Mutating a minibinder against the MID2 B30.2/SPRY domain

The target is the B30.2/SPRY domain of mouse MID2, a probable E3 ubiquitin-protein ligase. The site is a patch of beta strands and loops, where tryptophans, a tyrosine and a cysteine sit among polar and charged side chains.

Target sequence: INQAGSRNSEPTRLKTNSQPFKLDPKMTHKKLKISNDGLQMEKDESSLKKSHTPERFSGTGCYGAAGNIFIDSGCHYWEVVMGSSTWYAIGIAYKSAPKNEWIGKNASSWVFSRCNSNFVVRHNNKEMLVDVPPQLKRLGVLLDYDNNMLSFYDPANSLHLHTFDVTFILPVCPTFTIWNKSLMILSGLPAPDF

Starting binder, 82 residues: MKPLTEEQKKLVEKAEKKIYKATKEFKEKNKHLSDKDLYSKSLDKFQRLAHELLDPYGFNSSEFMYLFDIMEDIFKEIHKNL

This is the structural model for those sequences.
């Protein structure tokens, strides 16, 4: 708003139920550290002890973390800044999804993933190549739980990348894995009108 | 699961030799570590080596993940027996 005035010409945005969330330390791989504000994840080179729990990711090829919310209704939008990372998977999973295997290989997780120069979506061990702009640095994730849709966007170019048609039967949480560099989470956002 | 291609078989053979050498050298330099710490740090070195070996080939995600898992099984056996 222009400070004191009302504005009736602001850009149209999709209405969402988005609530801010942070990365959950209890669900974060032992090899990752989370920034003080809870929104950035990167490799932890320290030798600090972290206990294993069933909620904690323990995979060996990539390091995972999850948001501290469980979504079971409504329409939610968040963005991820991947920057120069060449190895990530970003999406959602049921709480019960295995934490010791590649995310998206099981029936309980759905992801958009980069492996070097290859971009795919993955669910239930099935992959499909995605035609991605060469310099994708930021990803939009739109979860419409009530309408059974999980969609991925390049928000910088207003470009739809893929939509999963999913019948959700359990609450899901935002889920993130990396091998290199870092990811930054932008949560609680209204979705742009793509 | 699809059979490995000839290129993939050669990569796995190369990986086994490099994993053996790296794991042996690391254990020799770090005899003072507890068994738990030694395994954890050796695993980290394996993970870095596996990505270095696989990245240049341009494999899709499914191929990468499959080959990584094979290499991990090789690493675990080598570490156990050294």
């Amino acid at each position: 708003i222009n400070q004191a005035g009302s504005r009736n010409s602001e850009p149209t945005r999709l209405k969402t139920n988005s609530q801010p969330f942070k990365l959950d330390p209890k669900m974060t791989h032992k090899k990752l550290k989370i920034s003080n504000d809870g929104l950035q994840m990167e490799k932890d080179e320290s030798s600090l002890k972290k206990s294993h729990t069933p909620e904690r990711f323990s995979g060996t090829g990539c390091y995972g973390a999850a948001g501290n919310i469980f979504i079971d209704s409504g329409c939610h939008y968040w963005e991820v800044v991947m920057g120069s990372s060449t190895w990530y998977a970003i999406g959602i999973a049921y709480k019960s999804a295995p934490k010791n295997e590649w995310i998206g290989k099981n029936a309980s997780s759905w992801v958009f993933s980069r492996c070097n120069s290859n971009f795919v979506v993955r669910h239930n061990n099935k992959e499909m190549l995605v035609d991605v702009p060469p310099q994708l640095k930021r990803l939009g994730v739109l979860l419409d739980y009530d309408n059974n849709m999980l969609s991925f966007y390049d928000p910088a170019n207003s470009l739809h990348l893929h939509t999963f048609d999913v019948t959700f039967i359990l609450p899901v949480c935002p889920t993130f894995t990396i091998w290199n560099k870092s990811l930054m989470i932008l949560s609680g956002l209204p979705a742009p009108d793509f | 699961m699809k059979p490995l291609t000839e290129e993939q078989k050669k990569l796995v053979e190369k990986a086994e030799k490099k994993i053996y050498k790296a794991t042996k050298e690391f254990k020799e330099k770090n005899k003072h570590l507890s068994d738990k710490d030694l395994y954890s740090k050796s695993l980290d070195k394996f993970q870095r080596l596996a990505h270095e070996l696989l990245d240049p080939y341009g494999f899709n995600s499914s191929e990468f993940m499959y080959l990584f898992d094979i290499m991990e099984d090789i690493f675990k056996e080598i570490h156990k027996n050294l």

All the structures and binding effects here come from computation, not from measurement.

The binder meets the target with helices 2 and 3. Helix 2 runs past the target's T60, G61, Y63, W87 and W179, while helix 3 reaches its W102, C115, R122 and E127. A script picks the mutations, and each mutant is built on and compared with the current lead, which at first is the starting design. Mutation positions always refer to the binder.

If you change D to S at position 55, predicted binding goes down sharply. The binder's D55, on helix 2, hydrogen bonds to the target's N116, and with serine there the model finds no reliable way to dock the binder. Serine can hydrogen bond too, but it is shorter and uncharged, so it may be a poor substitute for the carboxylate.

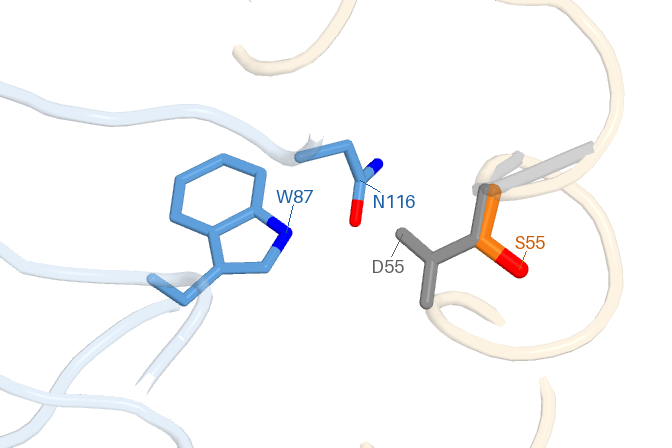
D to S at position 55, overlaid on the lead's pose near target W87 and N116, with the old side chain gray, the new one orange and target residues blue. Each close-up shows one of several predicted models, with close polar atoms joined by dashes; the text counts only contacts that most of the models share.

By the model's reckoning, the mutant with H to M at position 51 and M to A at position 65 is a far weaker binder than the current lead. In the lead, H51 on helix 2 rests against the target's W87 and W179 and hydrogen bonds to its G61 backbone. M65 on helix 3 lies against the target's W102, K105 and R122. Methionine lacks histidine's ring and polar nitrogens, and alanine removes most of a long side chain. The binding mode becomes uncertain, and either mutation could be responsible.

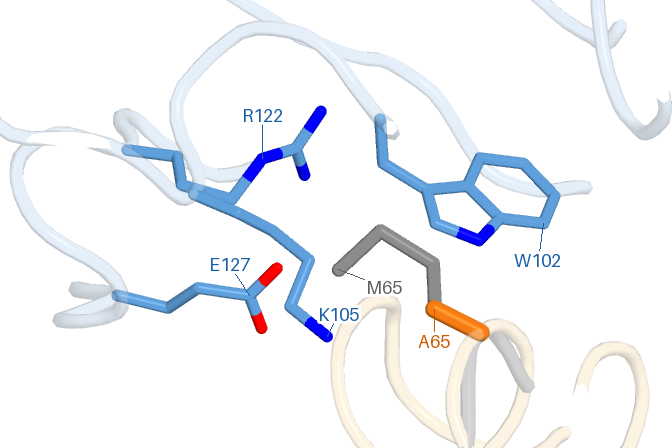
M to A at position 65, overlaid on the lead's pose, with target W102, K105, R122 and E127.

Bottom line on S to K at position 62: much poorer predicted binding. This helix 3 serine hydrogen bonds to the target's E127 through both backbone and side chain. A lysine near a glutamate sounds attractive, yet no convincing complex emerges. Possibly such a close approach leaves room only for a small residue.

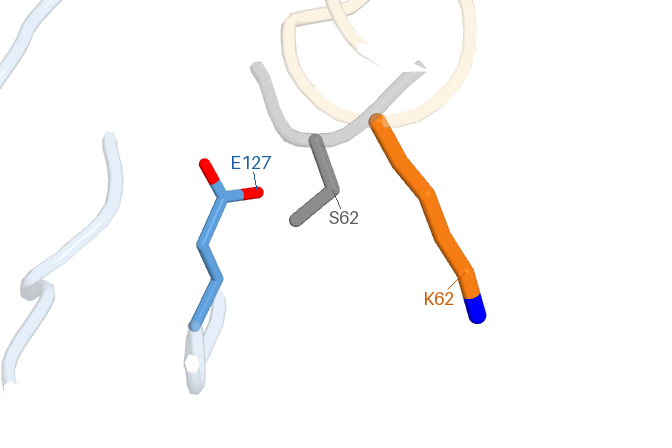
S to K at position 62, beside target E127.

Against this target, the mutant with G to H at position 58 is predicted to be a worse binder than the current lead. The glycine sits in a binder loop and only grazes the target's N118, and histidine makes no lasting contact. The contacts don't explain the drop, though the loop may need glycine's backbone freedom.

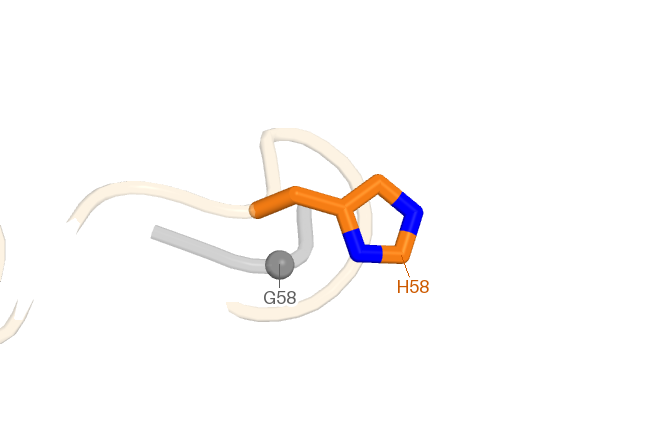
G to H at position 58, with no target residue near enough to draw.

After R to Y at position 48 and H to Y at position 51, the computed affinity is far lower. Helix 2 gives up the salt bridge from R48 to the target's E45, along with the histidine that touches the target's G61, W87 and W179. Where the tyrosines would settle is unclear. Both mutants that replace H51 fare badly, which hints that it matters, but each carries a second mutation.

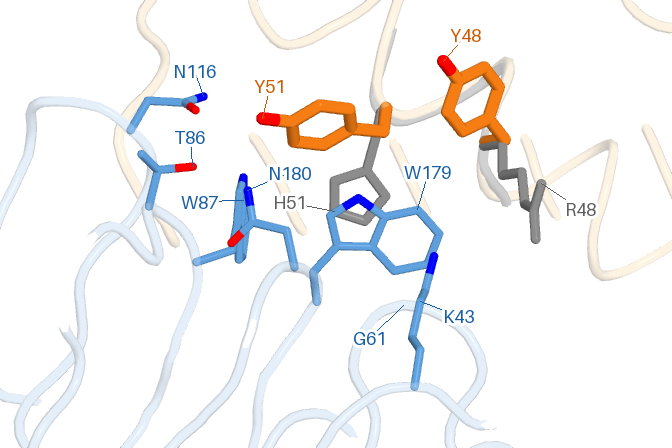
R to Y at position 48 and H to Y at position 51, overlaid on the lead's pose, with target residues including G61, W87 and W179.

What is modeled next is F to M at position 64, and it appears to impair binding severely. F64 on helix 3 nestles against the target's W87, W102 and C115, whereas the mutant has no dependable placement. Methionine is still hydrophobic, so the likely loss is the flat, rigid ring that suits two tryptophans.

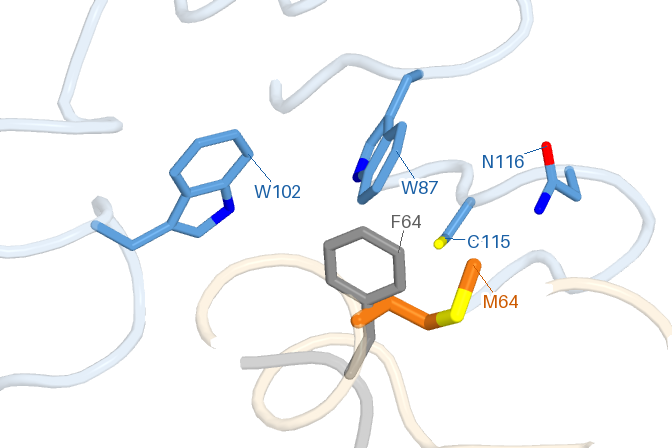
F to M at position 64, with target W87, W102, C115 and N116.

If you change S to W at position 61, expected binding falls a long way. This helix 3 serine sits against the target's C115. With tryptophan the model cannot settle on a complex, plausibly because so large a side chain holds the helix off the surface.

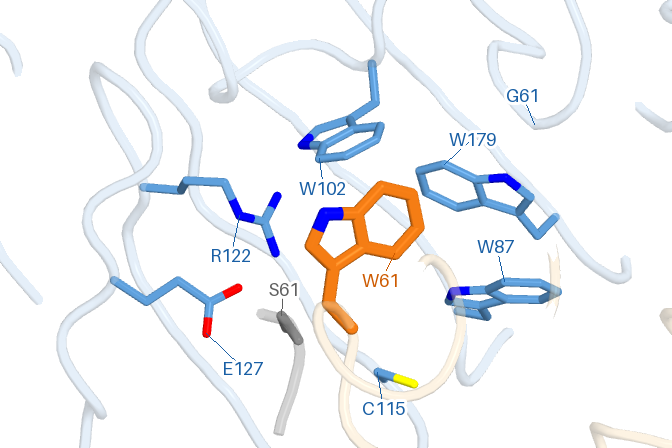
S to W at position 61, with target residues including W87, W102, C115 and E127.

By the model's reckoning, D to K at position 55 gives a much weaker binder than the current lead. The aspartate that bonds to the target's N116 becomes long and positive, and the docking is again unreliable. Since a small neutral residue also does badly here, the simplest inference is that both mutants miss the aspartate itself.

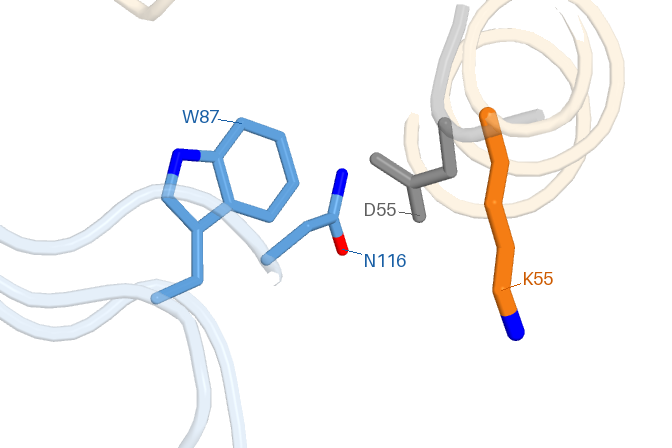
D to K at position 55, with target W87 and N116.

Bottom line on E to H at position 72: computed binding is far poorer. E72 on helix 3 both leans on the target's T60 and hydrogen bonds to it. The mutant yields no trustworthy arrangement, perhaps because histidine lacks glutamate's flexible reach and negative charge.

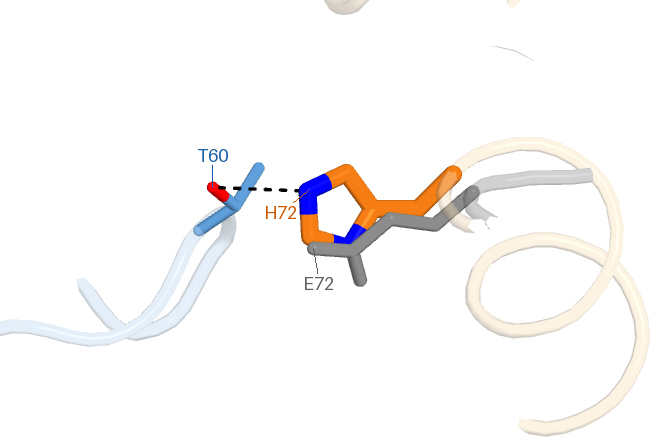
E to H at position 72, beside target T60.

With F to R at position 59 and F to S at position 64, the mutant is predicted to bind the target far worse than the current lead. The binder's loop residue F59 only brushes the target's C115 and N118, while F64 supplies the ring against its W87 and W102. No clear binding mode survives. That fits the earlier result at position 64, although the arginine may do harm of its own.

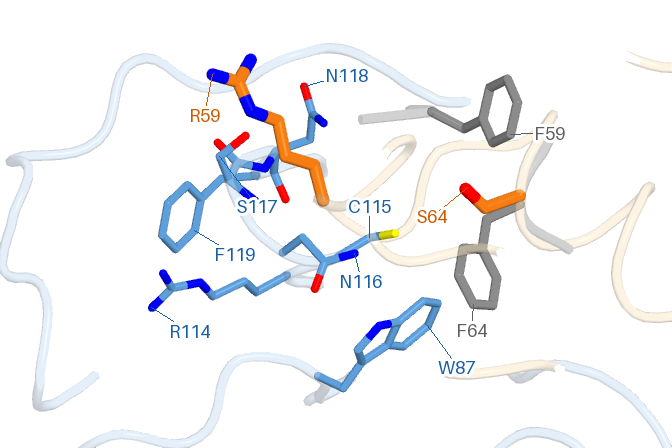
F to R at position 59 and F to S at position 64, overlaid on the lead's pose, with target residues including W87, C115 and N118.

After E to N at position 72, the modeled affinity is much lower. Asparagine could in principle hydrogen bond to the target's T60 as glutamate does, but the binder can no longer be placed with any certainty. As with histidine, lost reach or lost charge could be the cause. The starting design remains the current lead.

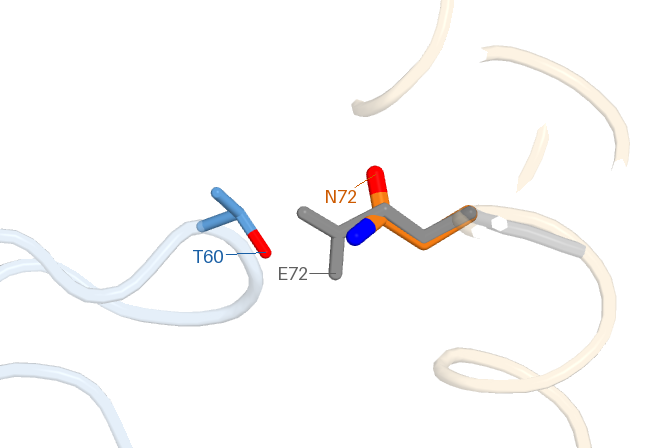
E to N at position 72, overlaid on the lead's pose, beside target T60.

What is modeled in this case is K to A at position 18 with Q to D at position 47, and the pair appears to enhance binding. Position 18, on helix 1, has no stable contact with the target before or after. On helix 2, Q47 touches the target's T60, Y63 and W179 and hydrogen bonds to Y63 and the T60 backbone. D47 keeps the Y63 bond and the packing against T60 and W179, but its backbone partner becomes the target's G61. The binder's D44 also comes to rest against the target's K31. Position 47 is the likelier source of the gain, though neither mutation is tested alone. This mutant becomes the current lead, and both mutations carry forward.

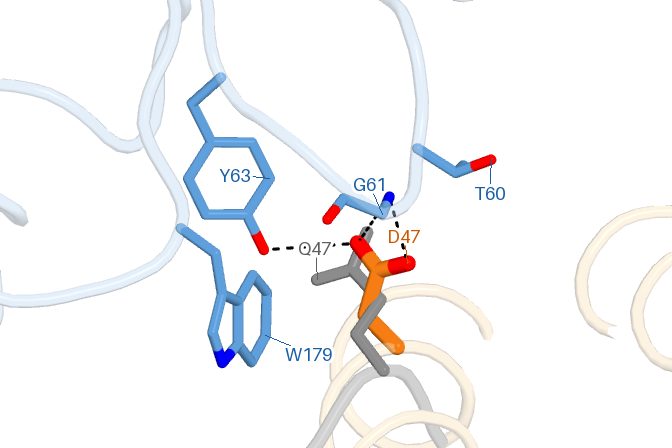
Q to D at position 47, with target T60, G61, Y63 and W179.

If you change D to E at position 35 and F to Y at position 68, predicted binding goes down. Position 35, on helix 2, makes no persistent contact either way. F68 on helix 3 covers the target's T60, G61 and W102, and tyrosine keeps only T60 and W102. The binder's D47 and H51 both lose their hydrogen bonds to the target's G61 backbone, and its M65 leaves the target's K105. D47 gains a salt bridge to the target's K43 and a hydrogen bond to its W179, apparently too little to compensate. The added hydroxyl may disturb the fit around G61, but its effect is not isolated. Neither mutation is kept.

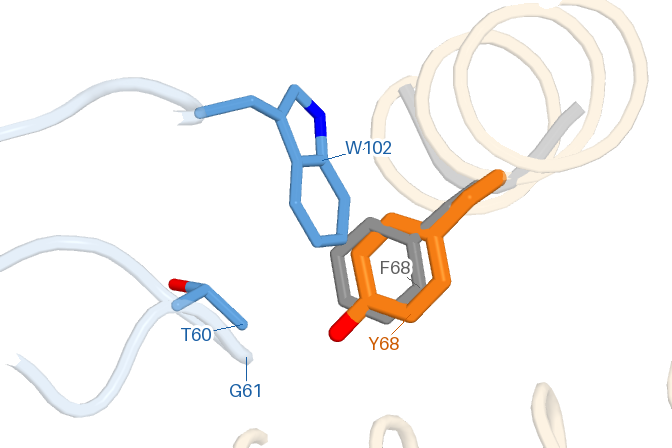
F to Y at position 68, with target T60, G61 and W102.

By the model's reckoning, S to D at position 40 makes a stronger binder than the current lead. The serine, on helix 2, has no regular partner on the target, whereas aspartate forms a salt bridge with the target's loop residue K30. That new charge pair seems to outweigh a lost contact between the binder's M65 and the target's K105. This mutant takes over as the current lead.

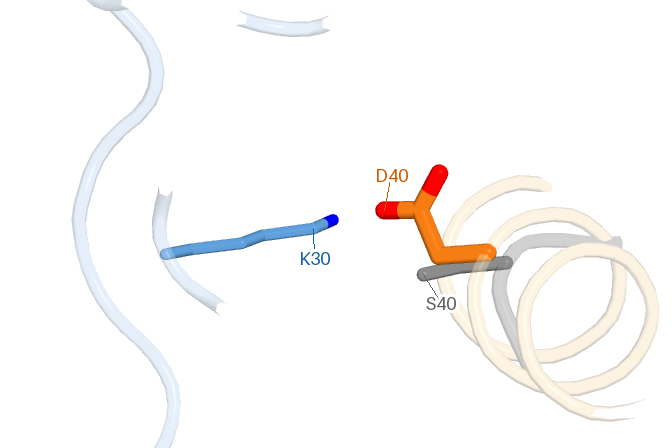
S to D at position 40, beside target K30.

Bottom line on N to S at position 60: poorer predicted binding. This loop asparagine skims the target's C115 and N118, and serine skims only N118. The binder's S61 gains a hydrogen bond to the target's R122, and its M65 returns to the target's K105, so the contacts offer no clear explanation. The mutation is dropped.

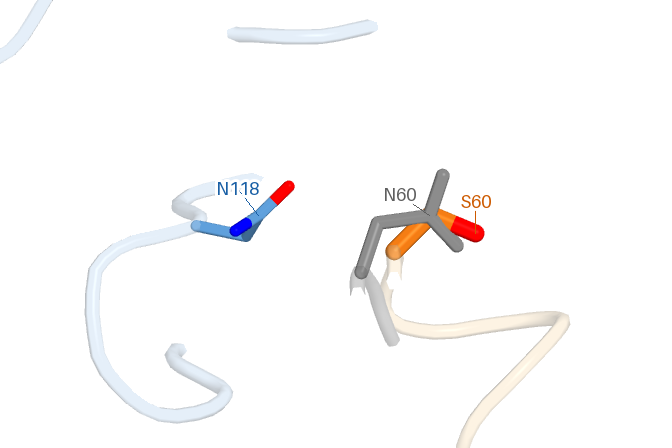
N to S at position 60, beside target N118.

The best design overall carries K to A at position 18, S to D at position 40 and Q to D at position 47. It is predicted to bind far better than the start, and its interface is modeled with confidence.

Final sequence: MKPLTEEQKKLVEKAEKAIYKATKEFKEKNKHLSDKDLYDKSLDKFDRLAHELLDPYGFNSSEFMYLFDIMEDIFKEIHKNL

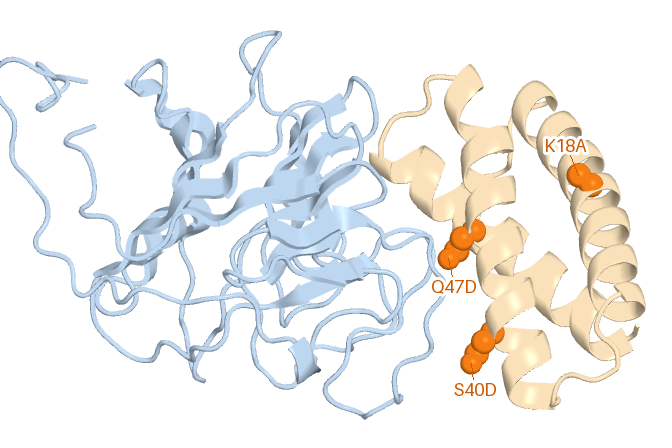
The whole final complex, with the target pale blue, the binder pale orange and the side chains that differ from the start as orange spheres.

So what does this target want? The predictions favor acidic side chains along helix 2 facing its loop lysines. In the final model, binder D37, D40 and D44 pair with target K49, K30 and K31 respectively, while binder R48 pairs with target E45. They also favor a close fit around the target's T60 and G61, supplied by the binder's L43, D47, H51, F68 and E72. The target's tryptophans are met by rings and nonpolar side chains, namely binder H51, F64, M65 and F68, with the most direct evidence for phenylalanine at 64.

Elsewhere on the binder, the predictions favor aspartate at 55 for the target's N116, glutamate at 72 for its T60, and small serines at 61 and 62 beside its C115 and E127. They argue against putting large residues in place of those serines, trading away those two carboxylates or removing the ring at 64. They also favor keeping the binder's loop residues G58 and N60, even though these hardly meet the target.